# Antibody variants against a MoaD/ThiS family protein

The target was a MoaD/ThiS family protein from a Candidatus Bathyarchaeota archaeon.

Target sequence: MKVKVKYFAIFREITNKRDEELELQEGATVKDLLKILSDKYGKKFKDLVFNGEIVSDRVLMLVDGVNIYSLNNLETKLNENSTFVILPPVGGGG

Starting antibody Fv, numbered sequentially along each chain: VH: EVKLVESGGGLVKPGGSLKLSCAASGFTLDDFLMSWVRQTPEKRLEWVATILAEFDESYSLDSVKGRFTFFRDNARNTLYLQMSSLRSEDTAMYFCSRLAFFSPKDYWGQGTLVTVSS VL: DVLMTQTPLSLPVGLGDQASISCRSSQSLLGSNGQSLLEWYLQKPGQSPKLLIYKGSSRASGVPDRFSGSGSGTDFTLKISRVEAEDLGVYYCFQIFQTPYTFGGGTKLEIK

This is the structural model for those sequences.
């Protein structure tokens, strides 16, 4: 199952990428995706996304334009060719 | 100071084309989700698109798909909207915006007027 | 698509009065985090829209405490406890629950 991740602001600095395609297991969730990315990009990524075991409320996450809070949060299932957007909503702009 | 300035609006006949610009200062445009929102003569607000990439990747209204192309020039820190096959119902004040998206702060330009009339 | 219905269309008030504006959505806007994916905007005469309320009830940066948002699910209310001249304009509710994101039709707050 292919998923495209699009990085914004600080997430671009951490990953050195604007976007990335990932191959995931069928039925993978947002939680599964975030664990893979945390393993790949390390503590800086993990600490921005998670506050302990819960998702930070400072990070905007969209699946196909829909906030994960409109869906099942971390348990939101991803689909073939889904686009996942990750953005800190408290940006450094003015 | 964050600032957004739209330009490129004008009077155009149905079927015509226009290219709108949104120049940003005070932040790096490419770091955020930028959106186009339009306001009709009846003062109704309508979200048009949220821009995902430098070249023609966006979430947008179905009614503008295939007619509106969204792109940006990161070197100039400027967002563009290329409109084609314009219709009278596209008549509106067009704003570029860094919408809040569940956060305490938004930013808008002053808007640029597009009038589609014979 | 999520339909957003505002009432009233026009609200004449005296300065110092209380004002109340209603917004109803065609489906629940309640997020899985327990917060509403609904915002309120004010457009003052000759200006662009500006955020007043996010998350259904949280005041945006710099917004006075005389503004309050309430409601959940499909029914939302914006209240102004004491209307001032700077509060005049058109108020819009806005859902970010799903695309296409949609605004309510607007409520014009004006001097009676």
């Amino acid at each position: 199952m292919k998923v495209k991740v699009k990085y914004f602001a600080i997430f671009r600095e951490i990953t050195n990428k604007r976007d990335e395609e990932l191959e995931l297991q069928e039925g993978a969730t947002v939680k599964d995706l975030l664990k893979i990315l945390s393993d790949k990009y390390g503590k800086k990524f993990k600490d921005l996304v998670f506050n302990g075991e819960i998702v930070s409320d400072r990070v905007l996450m969209l699946v196909d334009g829909v906030n994960i809070y409109s869906l099942n949060n971390l348990e939101t299932k991803l689909n073939e060719n889904s686009t996942f957007v990750i953005l800190p909503p408290v940006g450094g702009g003015g | 100071e964050v600032k957004l300035v739209e330009s490129g609006g004008g009077l155009v006949k149905p079927g015509g084309s226009l290219k709108l610009s949104c120049a940003a200062s005070g932040f790096t445009l490419d770091d955020f989700l930028m959106s186009w929102v339009r306001q009709t003569p009846e003062k109704r607000l309508e979200w048009v698109a949220t821009i995902l990439a430098e070249f023609d990747e966006s979430y947008s209204l179905d009614s503008v798909k295939g007619r509106f192309t969204f792109f940006r020039d990161n070197a100039r820190n400027t967002l563009y909207l290329q409109m084609s096959s314009l219709r009278s119902e596209d008549t509106a004040m067009y704003f570029c915006s860094r919408l809040a998206f569940f956060s305490p702060k938004d930013y808008w330009g002053q808007g640029t007027l597009v009038t589609v009339s014979s | 698509d999520v339909l957003m219905t505002q009432t009233p269309l026009s609200l004449p008030v005296g300065l110092g009065d209380q004002a109340s504006i209603s917004c109803r959505s065609s489906q629940s806007l309640l997020g899985s985090n327990g917060q509403s994916l609904l915002e309120w905007y004010l457009q003052k005469p000759g200006q662009s829209p500006k955020l007043l309320i996010y998350k259904g009830s949280s005041r945006a940066s710099g917004v006075p405490d005389r503004f309050s948002g309430s409601g959940s699910g499909t029914d939302f209310t914006l209240k102004i406890s004491r209307v001032e001249a700077e509060d005049l304009g058109v108020y819009y509710c806005f859902q970010i629950f799903q695309t296409p994101y949609t605004f309510g039709g607007g409520t014009k707050l004006e001097i009676k």

All structures and binding changes described here came from a computational model, and none was observed experimentally.

## CDR-H1, CDR-H2 and the target's basic residues

The first candidate changed heavy-chain aspartate 30 to tyrosine and heavy-chain tyrosine 59 to threonine, and was predicted to bind far worse than the starting design. Asp30 had formed salt bridges with target Arg12 and Arg18, while Tyr59 had rested against target Asp64 and Gly65, hydrogen-bonding to the glycine's backbone. The variant could not be placed reliably. Losing the charge or shortening the aromatic side chain could each have been responsible.

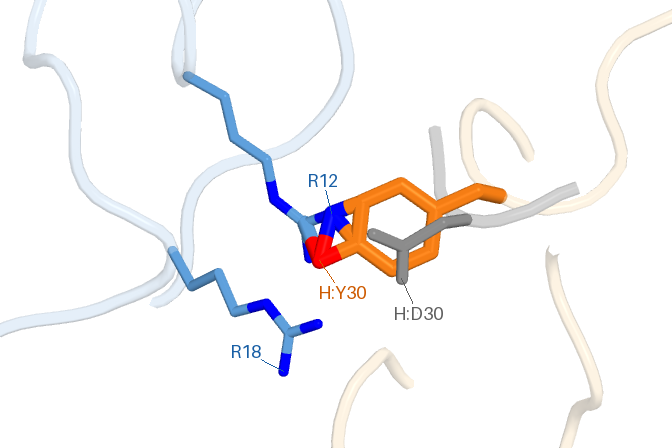
Heavy-chain aspartate 30 to tyrosine beside target Arg12 and Arg18, with the old side chain gray, the new one orange and target residues blue. Only one of the repeated predictions is pictured each time, with dashes for its possible hydrogen bonds; the text goes by what most predictions agree on, which may be fewer bonds.

Replacing heavy-chain alanine 53 with valine and light-chain serine 36 with asparagine was expected to reduce affinity. Ala53 had only grazed target Lys6, and neither new residue kept a stable contact. Nearby, heavy-chain Glu57 lost its packing against Lys6, while light-chain Ser32 traded packing against target Tyr69 for hydrogen bonds to the backbone of target Ile68 and Asn73. These indirect shifts offered no clear explanation.

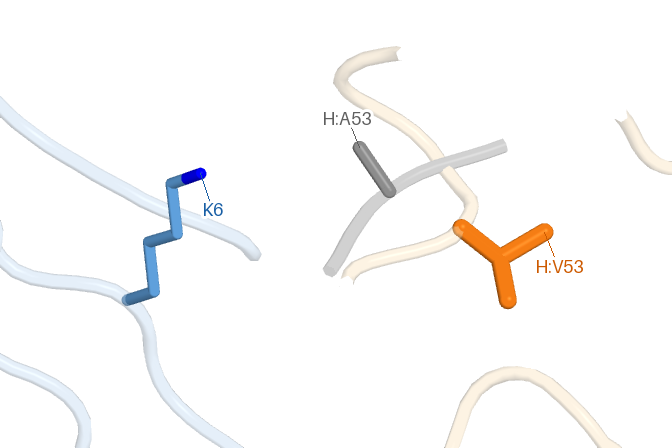
Heavy-chain alanine 53 to valine near target Lys6.

The next candidate combined heavy-chain leucine 52 to tyrosine, heavy-chain glutamate 57 to phenylalanine and light-chain glycine 31 to glutamine. The predicted effect was strongly negative. Leu52 and Glu57 had both lain against target Lys6, with Glu57 forming a salt bridge, and Gly31 had brushed target Tyr69. No dependable binding geometry emerged, plausibly because bulky rings crowded the lysine and removed its charged partner.

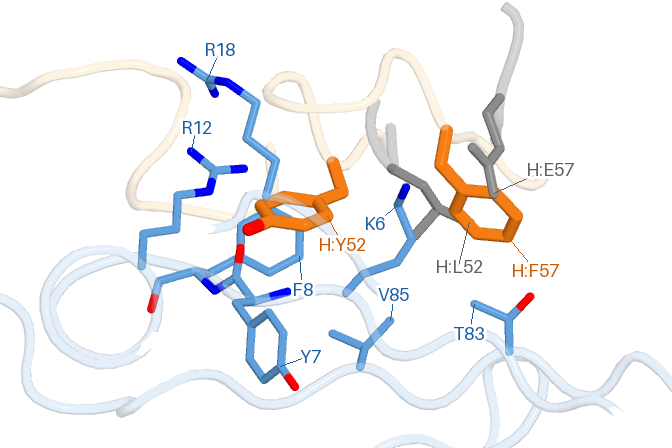
Heavy-chain leucine 52 to tyrosine and glutamate 57 to phenylalanine, overlaid on the earlier design's pose near target Lys6, Phe8 and Val85.

## CDR-H3, CDR-L3 and neighboring loops

Heavy-chain phenylalanine 55 to tyrosine, together with heavy-chain phenylalanine 102 to leucine, was predicted to be harmless but no improvement, so the starting design stayed. Position 55 had no lasting contact with either ring. Phe102 had leaned on target Tyr69, whereas Leu102 only skimmed target Asn67, suggesting that this aromatic pairing was dispensable.

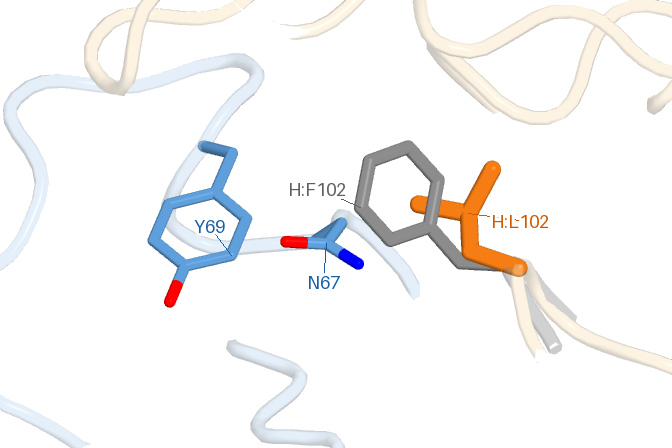
Heavy-chain phenylalanine 102 to leucine near target Asn67 and Tyr69.

A candidate with heavy-chain aspartate 30 to proline, light-chain isoleucine 96 to phenylalanine and light-chain tyrosine 101 to asparagine was expected to reduce affinity sharply. Asp30 had engaged the target arginines, Ile96 had lightly touched target Ser70, and Tyr101 had hydrogen-bonded to the backbone of target Gly65. The modelled complex was too uncertain to interpret. Proline removes charge and restricts the backbone, but the other replacements may have mattered as much.

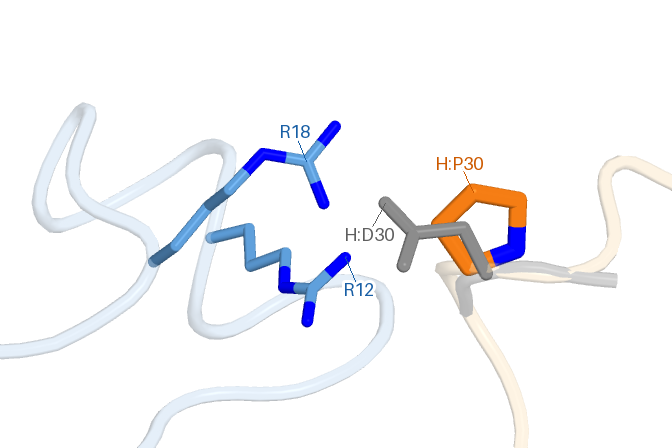
Heavy-chain aspartate 30 to proline beside target Arg12 and Arg18.

Changing heavy-chain serine 103 to phenylalanine and light-chain threonine 99 to arginine was expected to enhance affinity, and this candidate became the best design so far. Ser103 had scarcely reached target Pro89, but Phe103 spread across target Arg58, Val59, Leu60 and Pro89, apparently taking over Leu60 from heavy-chain Phe101. A broad ring suits such a surface of nonpolar side chains and arginine methylenes.

Meanwhile, Arg99 exchanged threonine's packing against target Gly65 for a hydrogen bond to the backbone of target Asp64. Light-chain Ser32 also gained bonds to the backbone of target Ile68 and Asn73. The added nonpolar coverage was a likely contributor, though neither replacement was tested alone.

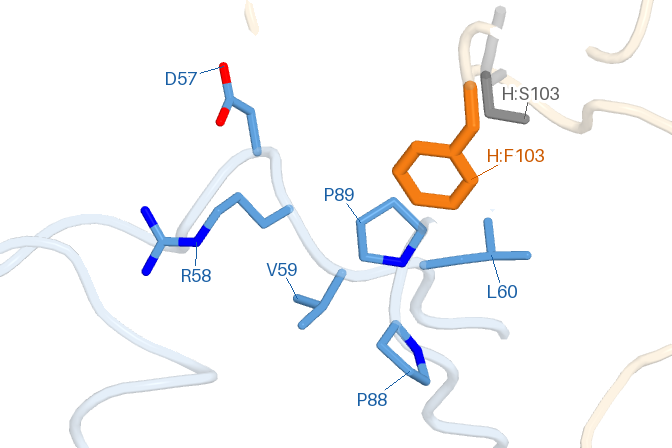
Heavy-chain serine 103 to phenylalanine beside target Arg58, Val59, Leu60 and Pro89.

The following candidate returned heavy-chain phenylalanine 103 to serine and light-chain arginine 99 to threonine, and changed heavy-chain phenylalanine 102 to leucine. It was predicted to bind worse than the best design so far. Ser103 met only target Val90, Thr99 went back to resting against target Gly65, and Leu102 let go of target Tyr69. Since Leu102 had seemed tolerable earlier, the reversals were the likelier cause.

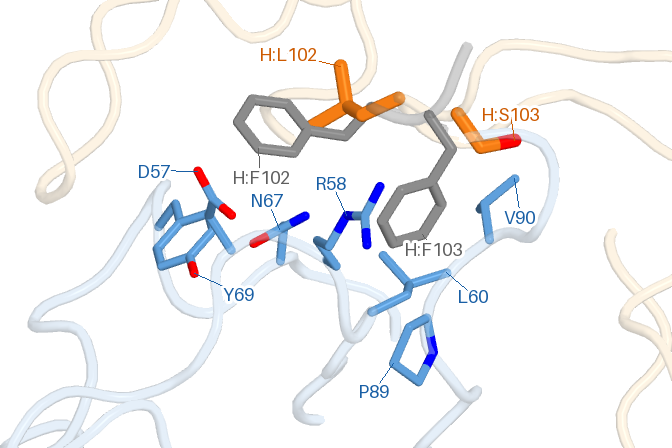
Heavy-chain phenylalanine 103 to serine and phenylalanine 102 to leucine near target Arg58, Leu60, Tyr69, Pro89 and Val90.

Heavy-chain phenylalanine 103 to leucine, paired with light-chain phenylalanine 97 to proline, was predicted to be very harmful. Leu103 retained only target Arg58 from the patch the ring had covered. Pro97 still lay against target Ser70 but lost the backbone hydrogen bond that Phe97 had made there, consistent with proline's lack of an amide hydrogen. Light-chain Ser32 also lost bonds to the target backbone, so the damage may have had several sources.

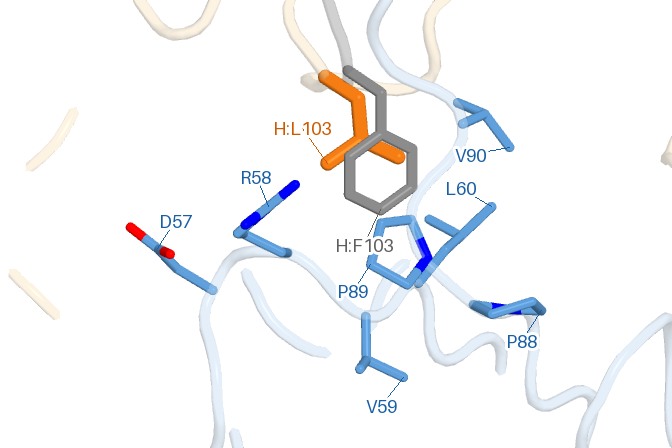
Heavy-chain phenylalanine 103 to leucine beside target Arg58, Val59, Leu60 and Pro89.

The predicted effect was positive for a set of heavy-chain replacements: alanine 53 to valine, phenylalanine 102 to methionine and lysine 105 to glutamate. This candidate became the best design so far. Val53 gave up alanine's faint contact with target Lys6, flexible Met102 preserved the packing against target Tyr69, and Glu105 brushed target Val90, where lysine had made no stable contact.

The larger changes were elsewhere in the heavy chain. Leu52 settled against target Phe8, Phe55 reached target Lys6, and Glu54 formed a salt bridge with target Arg18, while Asp30 lost its salt bridges. A better seating of CDR-H2 may have explained the gain. Val53 had also appeared in a candidate predicted to bind worse, however, so it could not simply be credited.

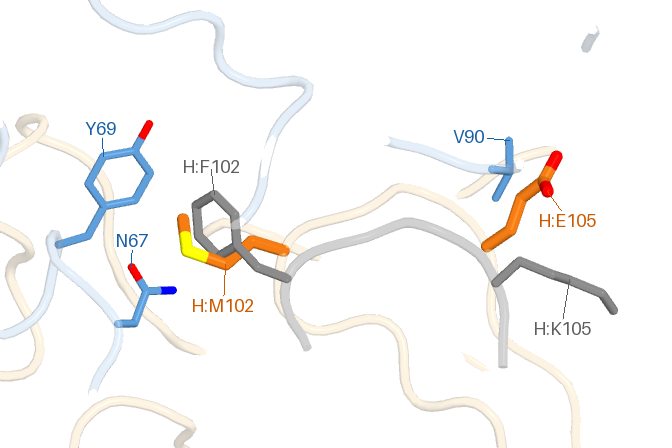
Heavy-chain phenylalanine 102 to methionine and lysine 105 to glutamate near target Asn67, Tyr69 and Val90.

## CDR-L1, CDR-H1 and the contacts between them

A candidate carrying heavy-chain phenylalanine 103 to isoleucine, light-chain serine 32 to isoleucine and light-chain arginine 99 to tyrosine was predicted to bind much worse. Ser32 had been hydrogen-bonding to the backbone of target Ile68, Tyr69, Leu71 and Asn73, and isoleucine has no hydroxyl for such a role. Phe103 had covered its nonpolar patch, and Arg99 had by then bonded to the backbone of target Gly65. With no trustworthy placement of the variant, their contributions could not be separated.

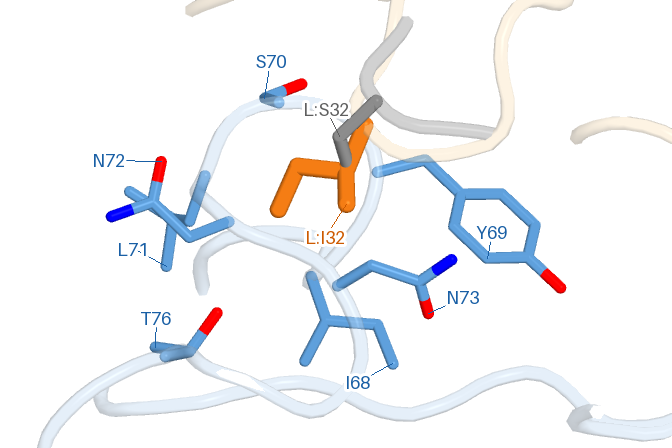
Light-chain serine 32 to isoleucine, overlaid on the earlier design's pose near target Ile68, Tyr69, Leu71, Asn72 and Asn73.

Heavy-chain aspartate 30 to tyrosine, light-chain arginine 99 to serine and light-chain tyrosine 101 to arginine were together expected to reduce affinity. Asp30 had been only in passing contact with target Phe8 and Arg12, whereas Tyr30 lay against Arg12 and bonded to it through the backbone. The short Ser99 lost arginine's bond to target Gly65, and position 101 only grazed that glycine before and after. The loss at 99 may have outweighed any gain at 30.

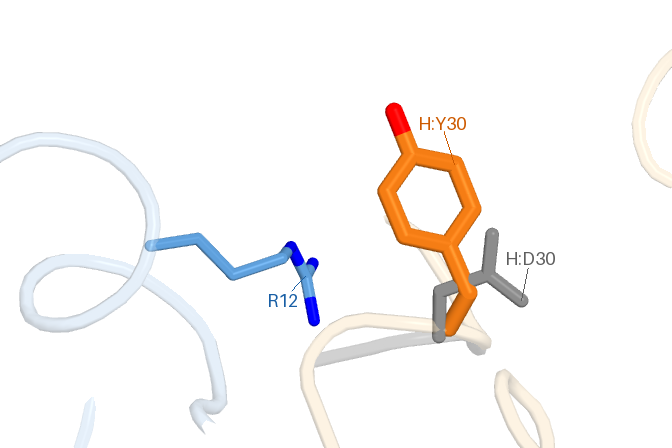
Heavy-chain aspartate 30 to tyrosine beside target Arg12.

For heavy-chain aspartate 31 to leucine with heavy-chain phenylalanine 103 to valine, the predicted effect was heavily negative. Leu31 kept the contact with target Ala9 and lay against target Arg12, but could not reproduce aspartate's salt bridge to it. Val103 reached only target Pro89, giving up Arg58, Val59 and Leu60. Both the lost charge pair and the reduced coverage probably mattered.

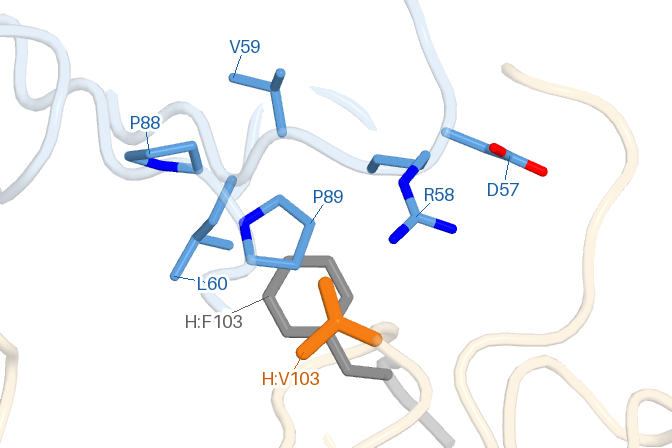
Heavy-chain phenylalanine 103 to valine beside target Arg58, Val59, Leu60 and Pro89.

Heavy-chain aspartate 30 to glutamine, heavy-chain aspartate 106 to alanine and light-chain glutamine 35 to histidine were jointly predicted to be helpful, giving a new best design so far. Gln30 turned aspartate's marginal contact into a backbone hydrogen bond with target Arg12. Positions 106 and 35 made no persistent target contact before or after. The new bond was the visible gain, but Tyr30 had formed it too in a less favorable candidate, so indirect effects remained possible.

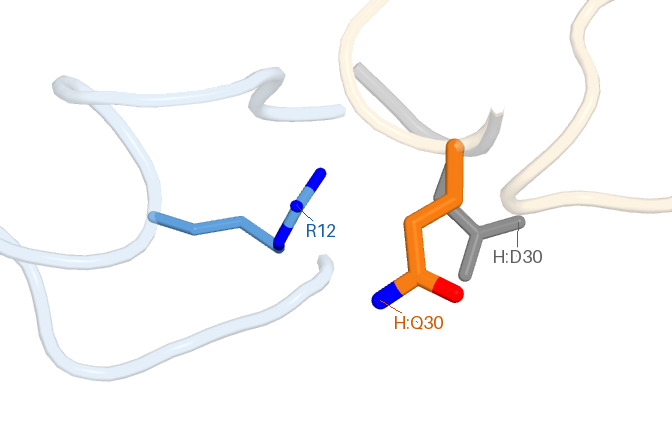
Heavy-chain aspartate 30 to glutamine beside target Arg12.

Changing heavy-chain leucine 33 to serine and light-chain tyrosine 101 to phenylalanine was expected to reduce affinity greatly. Leu33 had nestled against target Phe8 and Leu87, whereas Tyr101 had only skimmed target Gly65. The model found no convincing arrangement for the complex. A small polar residue on that hydrophobic strand surface seemed the likelier problem.

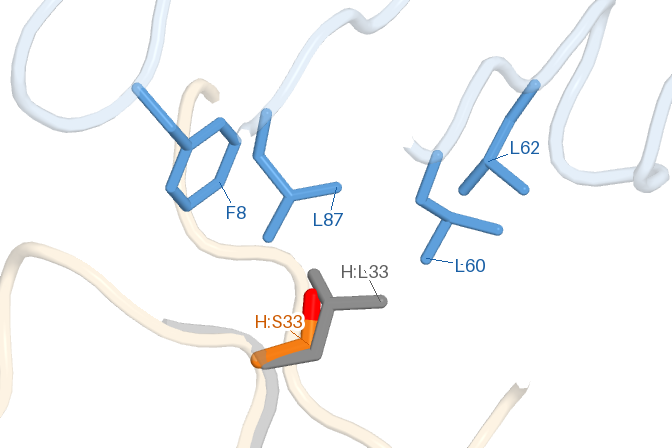
Heavy-chain leucine 33 to serine, overlaid on the earlier design's pose near target Phe8, Leu60, Leu62 and Leu87.

A candidate with heavy-chain phenylalanine 32 to leucine, heavy-chain glutamate 57 to lysine and light-chain serine 32 to tryptophan was predicted to bind far worse. Phe32 had rested on target Val90, Glu57 had paired with target Lys6, and Ser32 had fitted closely against the target backbone from Ile68 to Asn73. The variant's position was again unreliable. Lys57 would likely repel Lys6, and tryptophan was probably too large for serine's site.

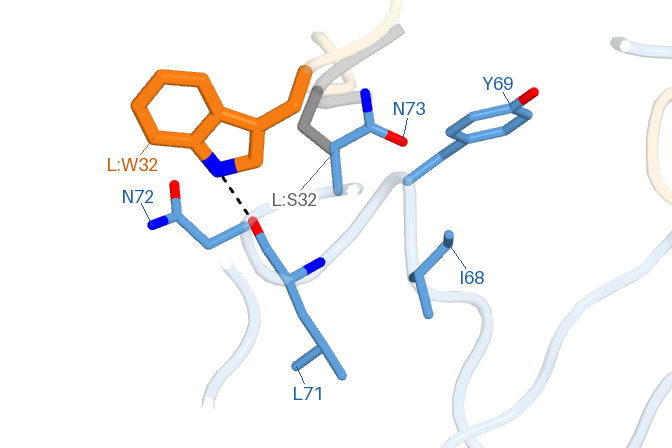
Light-chain serine 32 to tryptophan near target Ile68, Tyr69, Leu71, Asn72 and Asn73.

## The overall design and the target's preferences

The overall best was the candidate that introduced heavy-chain Gln30 and Ala106 and light-chain His35. It also carried forward heavy-chain Val53, Met102, Phe103 and Glu105 and light-chain Arg99. It was predicted to bind far better than the starting design, with a confidently modelled interface.

Its sequence: VH: EVKLVESGGGLVKPGGSLKLSCAASGFTLQDFLMSWVRQTPEKRLEWVATILVEFDESYSLDSVKGRFTFFRDNARNTLYLQMSSLRSEDTAMYFCSRLAFMFPEAYWGQGTLVTVSS VL: DVLMTQTPLSLPVGLGDQASISCRSSQSLLGSNGHSLLEWYLQKPGQSPKLLIYKGSSRASGVPDRFSGSGSGTDFTLKISRVEAEDLGVYYCFQIFQRPYTFGGGTKLEIK

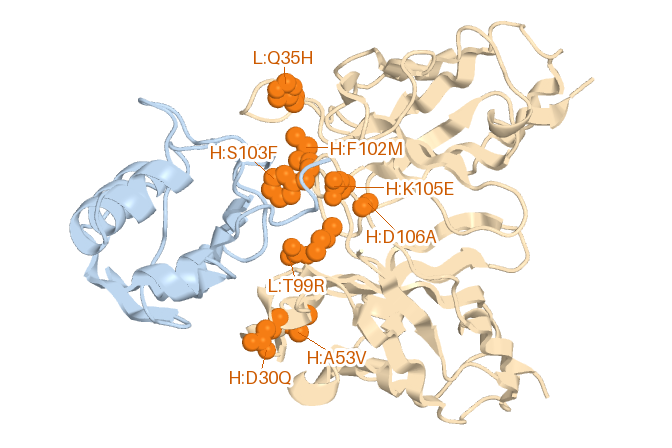
The whole final complex, with the target pale blue, the antibody pale orange and side chains that differ from the start shown as orange spheres.

Every candidate combined replacements, so preferences at single positions remained inferences. The predictions favored hydrophobic cover from heavy-chain Phe103 over target Arg58, Val59, Leu60 and Pro89, and from heavy-chain Leu33 and Leu52 around target Phe8. They favored acidic partners for the target's basic residues: heavy-chain Asp31 for Arg12, Glu54 for Arg18 and Glu57 for Lys6. Heavy-chain position 30 did not need to stay acidic in that arrangement, and position 102 did not need a ring.

On the light chain, the predictions favored a small polar Ser32 against the target backbone around Tyr69, a residue at 97 able to hydrogen-bond through its backbone to target Ser70, and a long donor such as Arg99 reaching target Gly65. They argued against smaller or aliphatic residues at heavy-chain 103, a small polar residue at heavy-chain 33, loss of the acid at heavy-chain 31 or 57, nonpolar bulk at light-chain 32, and proline at light-chain 97.